A tryptophan, set on a helix among glutamates and an arginine, is the most distinctive residue of this binding site. The target is an ImmA/IrrE family metallo-endopeptidase from Clostridium, and the sequence used may be just one domain of it. The binder is a 92-residue minibinder with an acidic tail followed by two helices.

Target sequence: MGRIIYLNGKDGINMEKIEIEKKTNEILSSYDILDIPVDPIDIAKRLNIKVFNRNFNSFSNDTVSGAIKKEDNNINIYVNEEDSIERKRFTIAHELGHYFLHLECNSQKEFVDMHRRTGYNTQLPKEKEANQFAAAILMPEKKVRELYKSINNLGVSESFIIEWLSERFFVSKPAIKFRLKNLGLI

Starting binder sequence: DDDDDDDDDDDDTKEYKKEYRKVMKKRAKKRVRRLKRFLAEAAKNLNKKQIEFILLMMADVIKELKKNSGFDKEVRKLKKAFKELKKALKKQ

This is the structural model for those sequences.
């Protein structure tokens, strides 16, 4: 059996983003999720993944935002009880990113995987992929492009566009700004 | 009260959805206020294309509010503003 020639560099990065975008579109289509805001807890429920609030204050000086845990053949997501609903939504989508992209490659019986807030520009590869997955699930590319084009044609400020889109997708302003840059729209 | 929780959900999911609806109500009221201010500032100088886009945004917000209980007053206010703006469109 011959080895696959791995094309590193810019093509590798672009293919990973394209693969994540394709995966998120397949998930939304398979669950018939056609409207925004996308509620990631509904995706978790379809997977029989329960989501729990958790007090993470005792674990570190840094705030833990979420965890995904496999126990007794169940997969559960834990979110920081002190986080805003927007943050909890992103955390759920982020942990689903680990479920879809990382856990299917592992045959582990039991695990606990805890995740700190890393920001959108993290250099941790699996966290970067999970952030990309969360952004794509919550802010589907087609919807973002359609709405951005429509509101940008009004000649309003970028801050107005960001605020309006953040409300429409039910995400933070930094999240929508990251997504717009990621899609090349700003 | 139209804020009933889903019967099949556990307590954490019910609390999440209750918080979701509360924040959605707050954000919906803010969107209505922002739209009205935008209309008031721009009414004299909007061109036809801008008016058509604002009508689409109002329709989208109305659709969102109808998916959530407790927004009947906001929906009525938006529908009234929609009709007023549509009259302005016909005069152009």
């Amino acid at each position: 059996m011959g080895r696959i020639i791995y094309l590193n560099g810019k093509d590798g990065i672009n293919m990973e983003k394209i693969e994540i975008e394709k995966k998120t579109n397949e998930i939304l289509s398979s669950y018939d999720i056609l409207d925004i805001p996308v509620d990631p807890i509904d995706i978790a429920k379809r997977l029989n993944i329960k989501v729990f609030n958790r007090n993470f204050n005792s674990f570190s000086n840094d705030t833990v935002s979420g965890a995904i845990k496999k126990e007794d053949n169940n997969i559960n997501i834990y979110v920081n009880e002190e986080d805003s609903i927007e943050r909890k939504r992103f955390t759920i989508a982020h942990e689903l990113g680990h479920y879809f992209l990382h856990l299917e490659c592992n045959s582990q019986k039991e695990f606990v995987d805890m995740h700190r807030r890393t920001g959108y520009n993290t250099q941790l590869p699996k966290e970067k992929e999970a952030n990309q997955f969360a952004a794509a699930i919550l802010m589907p590319e087609k919807k973002v492009r359609e709405l951005y084009k429509s509101i940008n044609n009004l000649g309003v400020s970028e801050s107005f566009i960001i605020e309006w889109l953040s409300e429409r997708f039910f995400v933070s302003k930094p999240a929508i700004k990251f997504r717009l840059k990621n899609l090349g729209l700003i | 009260d139209d804020d009933d929780d889903d019967d099949d959900d556990d307590d954490d999911t019910k609390e999440y959805k209750k918080e979701y609806r509360k924040v959605m109500k707050k954000r919906a009221k803010k969107r209505v206020r922002r739209l009205k201010r935008f209309l008031a500032e721009a009414a004299k100088n909007l061109n036809k294309k801008q008016i058509e886009f604002i009508l689409l945004m109002m329709a989208d917000v109305i659709k969102e509010l109808k998916k959530n209980s407790g927004f009947d007053k906001e929906v009525r206010k938006l529908k009234k503003a929609f009709k007023e703006l549509k009259k302005a469109l016909k005069k152009q």

Every structure here is a computer model, and every effect on binding is predicted from those models rather than measured.

The binder's first helix runs past the target's Ile41, Ile85 and Phe170 toward the helix that carries the tryptophan, Trp164. The binder's second helix lies against the target's Leu154, Trp164 and Arg168. Each design below alters the best design so far and is compared with it, beginning with the starting sequence.

When Arg31→Leu is applied, contact with the target should stay about as strong as before. Arg31, on the binder's first helix, lies against the target's Glu167, but it also brings its positive charge close to the target's Arg168. Leucine gives up both and rests on the target's Trp164 instead. A nonpolar contact and relief from repulsion may roughly repay what is lost, and the change is not kept.

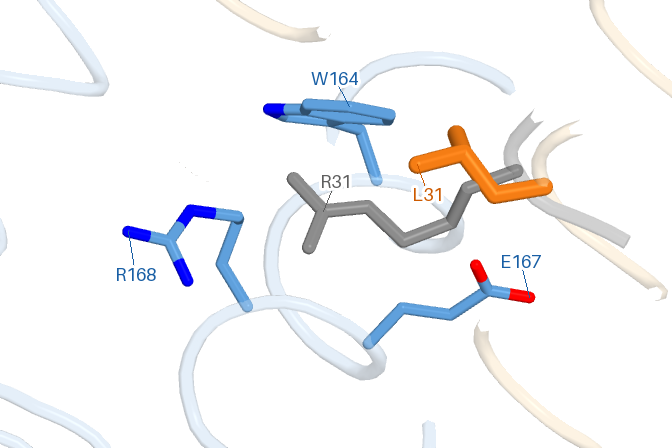
Arg31→Leu beside the target's Trp164, Glu167 and Arg168, with the old side chain in gray, the new one in orange and target residues in blue. Throughout, dashed lines are the polar contacts of just the one model drawn; the text goes by what most predictions agree on, which may be fewer bonds.

The predicted consequence of Glu19→Lys for complex formation is a loss. Glu19, on the first helix, leans on the target's Ile85 and forms a salt bridge, a pairing of opposite charges, with the target's Lys88. With lysine, the model finds no reliable placement, so there are no new contacts to read. A positive charge facing Lys88 is a plausible cause, and the glutamate stays.

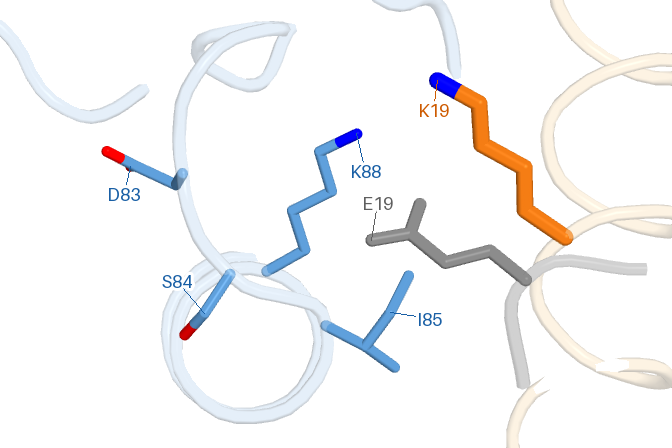
Glu19→Lys with the target's Asp83, Ser84, Ile85 and Lys88.

With Lys67→His, the binder is predicted to perform like the best design so far. Lys67, on the second helix, forms a salt bridge with the target's Asp35, which the shorter, mostly uncharged histidine only grazes. Exposed salt bridges often contribute little because water competes for both charges, and that may apply here. The change is not adopted.

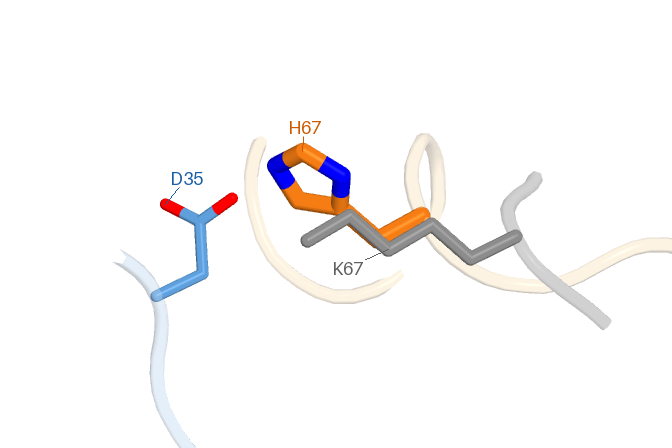
Lys67→His near the target's Asp35.

With Asp9→Glu, the modelled complex seems just as tightly bound. Both side chains reach from the binder's acidic tail to make a salt bridge with the target's Lys45. A flexible tail can probably absorb the extra carbon without altering the pairing, and Asp9 remains.

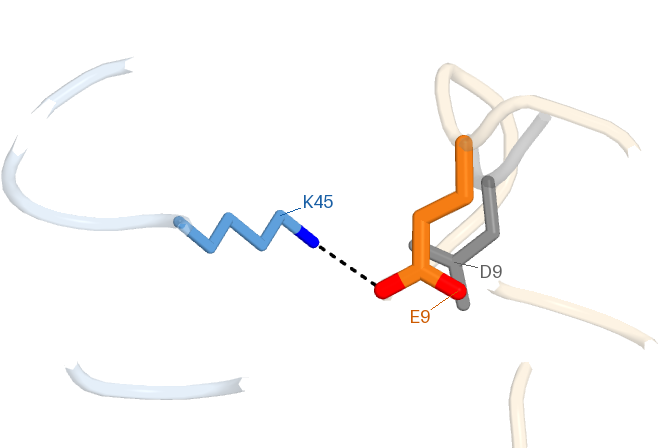
Asp9→Glu and the target's Lys45.

As for Tyr16→Phe, predicted binding suffers. Tyr16, on the first helix, nestles among the target's Asp39, Ile41, Ile85, Arg89 and Ile92, and makes a hydrogen bond to Asp39. Phenylalanine has the same ring without the hydroxyl, and its modelled position is too uncertain to interpret. The hydroxyl may be what fixes the ring in this partly polar pocket, so tyrosine is retained.

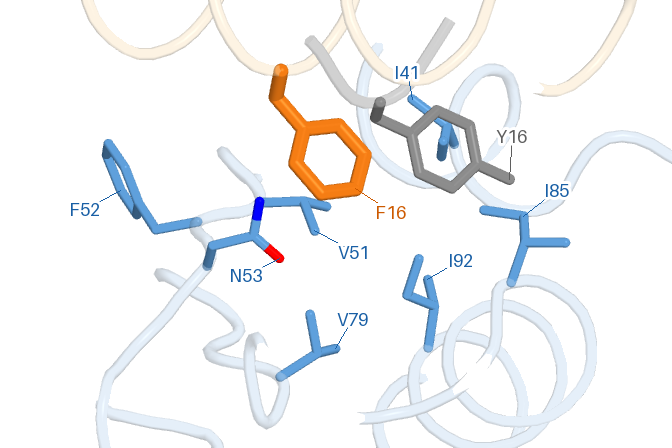
Tyr16→Phe among target residues including Ile41, Ile85 and Ile92.

Applying Glu19→Ser should leave the grip on the target essentially unchanged. The small serine makes no lasting contact, giving up the target's Ile85 and Lys88, while the binder's Arg37 picks up a salt bridge with the target's Glu163. Taken with the lysine result, this suggests that position 19 can spare its negative charge but does not welcome a positive one. The starting sequence is still the best design so far.

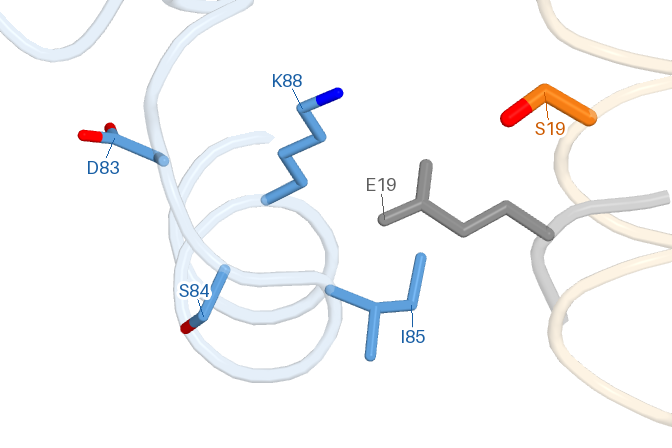
Glu19→Ser with the target's Asp83, Ser84, Ile85 and Lys88.

For Val23→Gln, the computed effect on complex formation is a large gain. Valine and glutamine both sit against the target's Ile85 and Phe170, midway along the binder's first helix. The differences appear elsewhere: the binder's Asp12 now meets the target's Asn53 and hydrogen bonds to its backbone, and the binder's Lys30 settles against the target's Glu167. The binder's Phe53, meanwhile, leaves the target's Ile151 and Leu154.

Glutamine is longer than valine and generally more comfortable in a helix, so it may help the whole helix seat itself. The local contacts alone do not explain a gain this large. Gln23 is carried forward in the new best design so far.

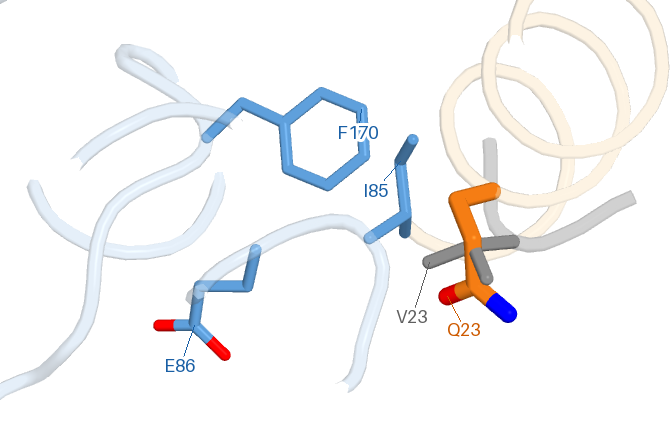
Val23→Gln beside the target's Ile85, Glu86 and Phe170.

The binder carrying Ile54→Phe is predicted to outperform the best design so far. Position 54, on the second helix, touches the target's Leu154 before and after the change. The broad ring probably covers that nonpolar side chain more fully than isoleucine does. The gain comes even though salt bridges from the binder's Asp6 and Glu64 to the target's Lys45 and Arg168 drop away. Phe54 joins Gln23 in the best design so far.

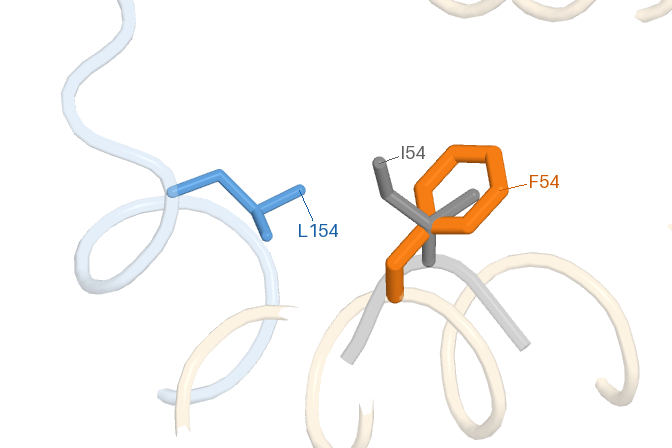
Ile54→Phe against the target's Leu154.

With Tyr16→Ile, the modelled complex seems far more loosely bound. Isoleucine loses tyrosine's hydrogen bond to the target's Asp39 and its other pocket contacts, touching the target's Val51 and Asn53 instead. The binder shifts position, with its Asp12 leaving the target's Asn53 and its Thr13 leaving the target's Ile41. Since phenylalanine also fares poorly, the pocket appears to need both the ring and the hydroxyl. Tyr16 stays.

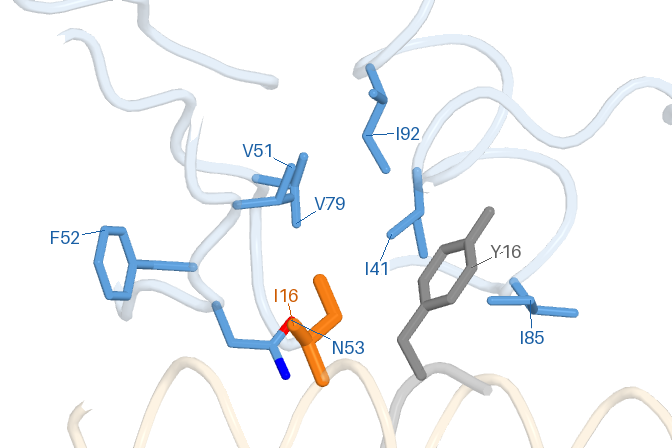
Tyr16→Ile among target residues including Ile41, Val51, Asn53, Ile85 and Ile92.

In the case of Lys30→Arg + Arg31→Gln, binding is expected to suffer. Arg30 turns the lysine's simple contact with the target's Glu167 into a salt bridge. Next door on the first helix, Arg31 has by now come to span the target's Trp164, Glu167 and Arg168, and glutamine keeps only the first two. The binder's Arg27 gains a bridge to Glu167 but loses its contact with the target's Glu86. This design alone cannot say which change is responsible, and neither is kept.

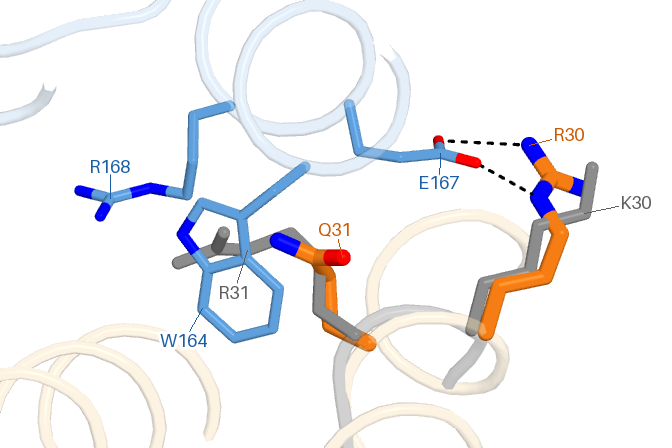
Lys30→Arg + Arg31→Gln with the target's Trp164, Glu167 and Arg168.

When Tyr20→Phe + Leu46→Met is applied, the predicted hold on the target remains about the same. Phe20, on the first helix, keeps tyrosine's contacts with the target's Asp39, Arg89 and Phe170. In the loop between the binder's helices, Met46 only brushes the target's Leu154, where leucine sat snugly. Several salt bridges appear elsewhere without a net benefit. The changes could be individually neutral or could cancel, and the pair is set aside.

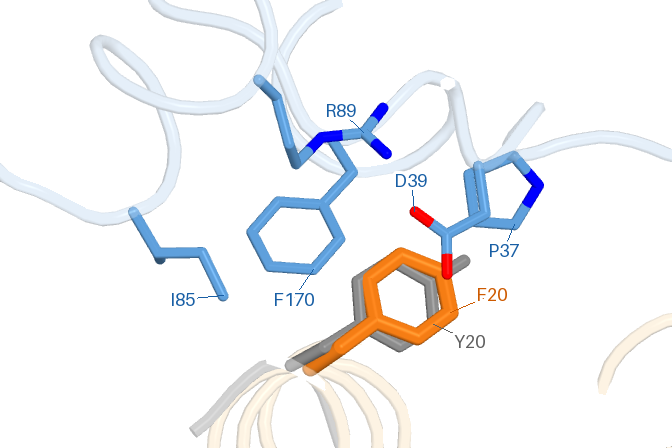
Tyr20→Phe with the target's Pro37, Asp39, Ile85, Arg89 and Phe170.

On its own, Arg31→Gln brings a large predicted loss in complex formation. Of arginine's partners on the target, Trp164, Glu167 and Arg168, glutamine retains only Trp164. The binder's Asp12, Arg27 and Arg34 also lose contact with the target's Asn53, Glu86 and Glu167, respectively.

Removing the like charge near Arg168 evidently does not guarantee a gain, and in this version of the binder Arg31 may help position the helix. The comparison also points to Gln31 as the liability in the earlier pair, with Arg30 perhaps softening the loss. The change is discarded.

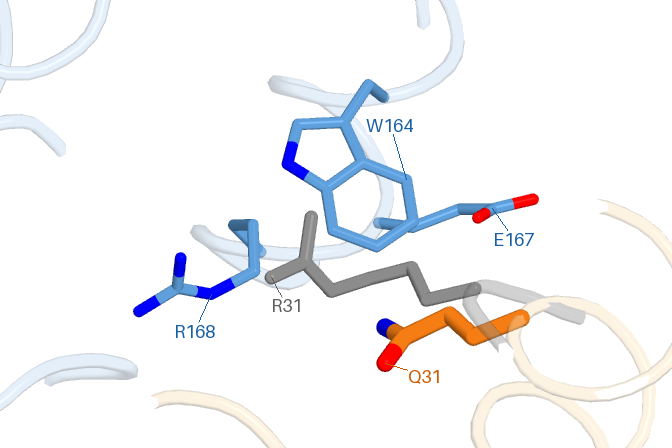
Arg31→Gln beside the target's Trp164, Glu167 and Arg168.

With Tyr20→Phe alone, the binder is computed to match the best design so far. The ring still lies against the target's Asp39, Arg89 and Phe170, and now reaches the target's Pro37 too. Unlike Tyr16, Tyr20 shows no hydrogen bond to the target, which may be why its hydroxyl is dispensable. The result also implies that Leu46→Met had little effect. With nothing gained, Tyr20 remains.

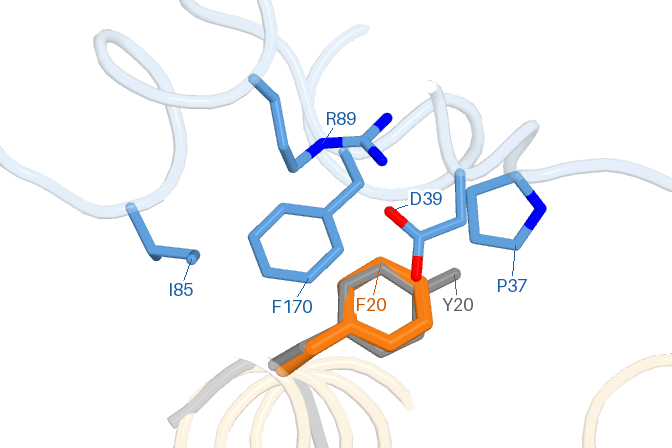
Tyr20→Phe with the target's Pro37, Asp39, Ile85, Arg89 and Phe170.

With Arg31→Trp, the predicted complex seems much less tightly bound. Locally the change looks attractive, since the new ring touches the target's Trp164 and Glu167, hydrogen bonds to Glu167 and removes the like charge near the target's Arg168. Yet the binder's Asp12, Arg27 and Arg34 lose the same contacts as with glutamine alone.

Arginine's long, flexible, charged side chain may suit the present seating of the helix in a way neither replacement can. Leucine was tolerated, but in the starting sequence, so this preference may depend on the changes made since. Arg31 is retained.

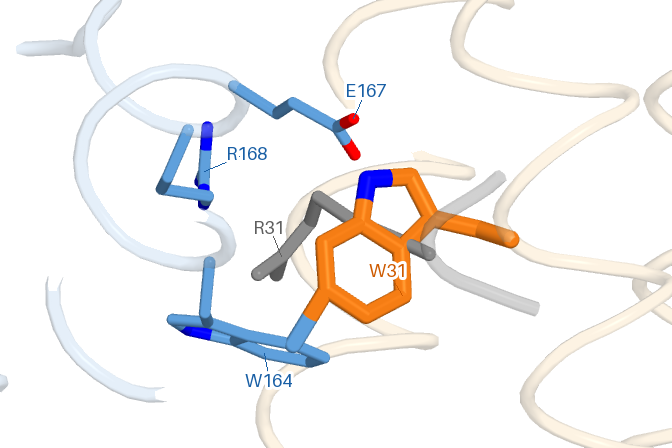
Arg31→Trp beside the target's Trp164, Glu167 and Arg168.

As for Arg34→Leu + Phe53→Asp, predicted binding improves. On the first helix, Arg34 forms salt bridges with the target's Glu163 and Glu167. Leucine gives these up, stays in touch with the target's Glu163 and Trp164, and adds the target's Phe160. The binder's Arg27 now bridges to Glu167. On the second helix, Phe53 lies along the target's polar Lys149, Ser150 and Asn153, whereas aspartate keeps the Ser150 contact and hydrogen bonds to Asn153.

Each new side chain plausibly suits its surroundings, leucine beside aromatic rings and aspartate beside polar groups. Neither is tested alone, so the credit belongs to the pair, and both enter the best design so far.

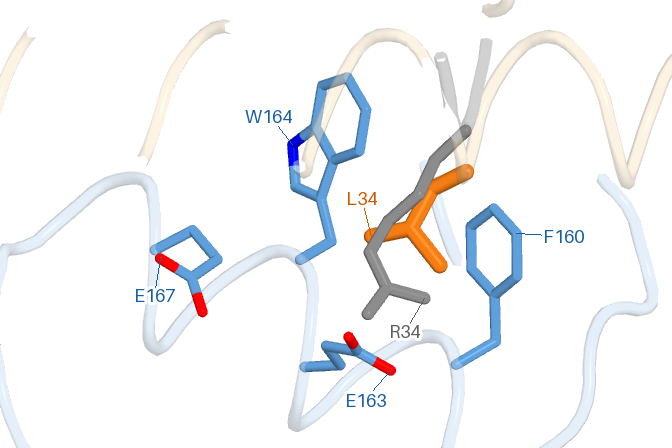
Arg34→Leu with the target's Phe160, Glu163, Trp164 and Glu167.

When Glu64→Leu is applied, the association with the target should weaken. Glu64, on the second helix, has no persistent partner on the target at this stage, while leucine lies against the target's Arg168. Farther away, the binder's Lys17 loses a salt bridge with the target's Asp42, although other bridges form. The contacts offer no clear explanation, but a negative charge may suit the neighbourhood of Arg168 even without a steady pairing. Glu64 stays.

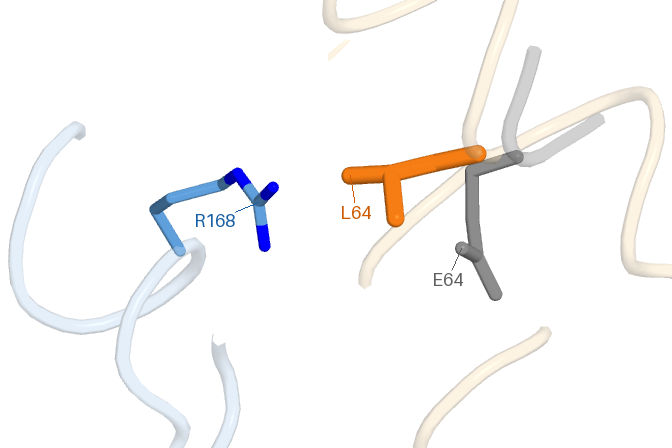
Glu64→Leu near the target's Arg168.

Asp10→Thr makes no appreciable difference to predicted complex formation. Asp10, in the tail, only skims the target strand made of Lys50, Val51 and Phe52, while threonine makes firmer contact with Phe52. The bridge from the binder's Lys17 to the target's Asp42 disappears here too, this time without a net cost. Small exchanges at this edge of the interface seem to matter little, and the change is not kept.

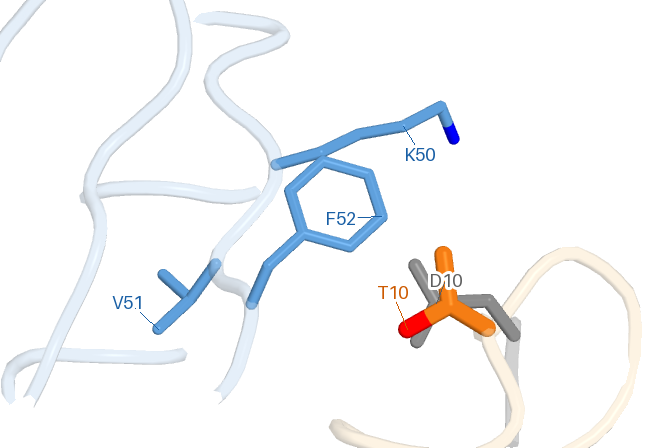
Asp10→Thr along the target's Lys50, Val51 and Phe52.

A binder with Thr13→Ala + Lys49→Ser is expected to perform on a par with the best design so far. On the first helix, Ala13 keeps only a trace of threonine's contact with the target's Ile41. On the second, Ser49 hydrogen bonds to the target's Asn153, which lysine hardly reached. The tail trades its salt bridges with the target's Lys45 for one with the target's Lys50. These small gains and losses may balance, and neither change is adopted.

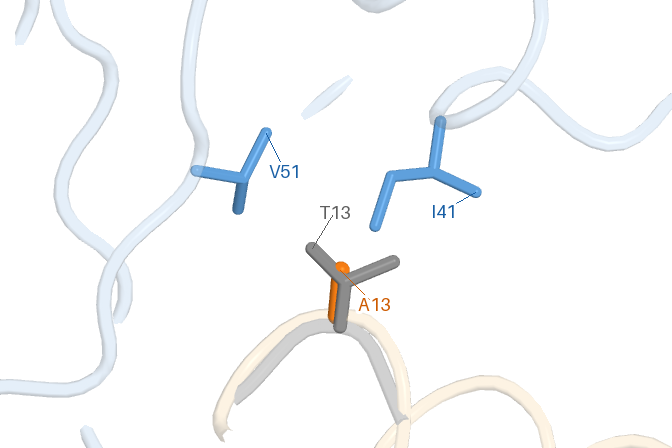
Thr13→Ala beside the target's Ile41 and Val51.

The best design overall therefore carries Val23→Gln + Arg34→Leu + Phe53→Asp + Ile54→Phe. It is predicted to bind far better than the starting design, and its interface is modelled with confidence.

Final binder sequence: DDDDDDDDDDDDTKEYKKEYRKQMKKRAKKRVRLLKRFLAEAAKNLNKKQIEDFLLMMADVIKELKKNSGFDKEVRKLKKAFKELKKALKKQ

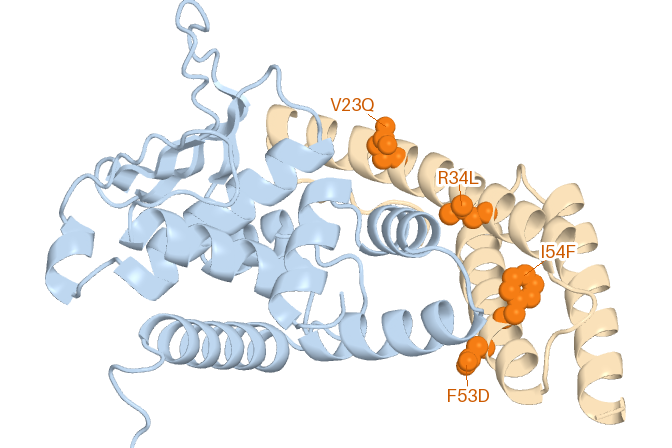
The whole final complex, with the target in pale blue, the binder in pale orange and the side chains that differ from the start as orange spheres.

The predictions favor a binder anchored by tyrosine at position 16, with its ring among the target's Ile41, Ile85 and Ile92 and a hydrogen bond to the target's Asp39. Over the target's Phe170, position 20 accepts either tyrosine or phenylalanine, and glutamine at 23 is strongly preferred to valine. In the final model, the binder's Arg27 and Lys30 answer the target's acidic Glu86 and Glu167, and arginine is best left at 31 despite the like charge nearby.

Around the target's Leu154, Phe160 and Trp164, the predictions favor nonpolar side chains, including phenylalanine at binder position 54. Leucine at 34 is favored together with aspartate at 53, which meets the target's polar Asn153. They disfavor phenylalanine or isoleucine at 16, lysine at 19, glutamine or tryptophan at 31, and leucine at 64. Changes in the acidic tail and at position 67 make little predicted difference, and an added contact is worth keeping only when the modelled complex as a whole benefits.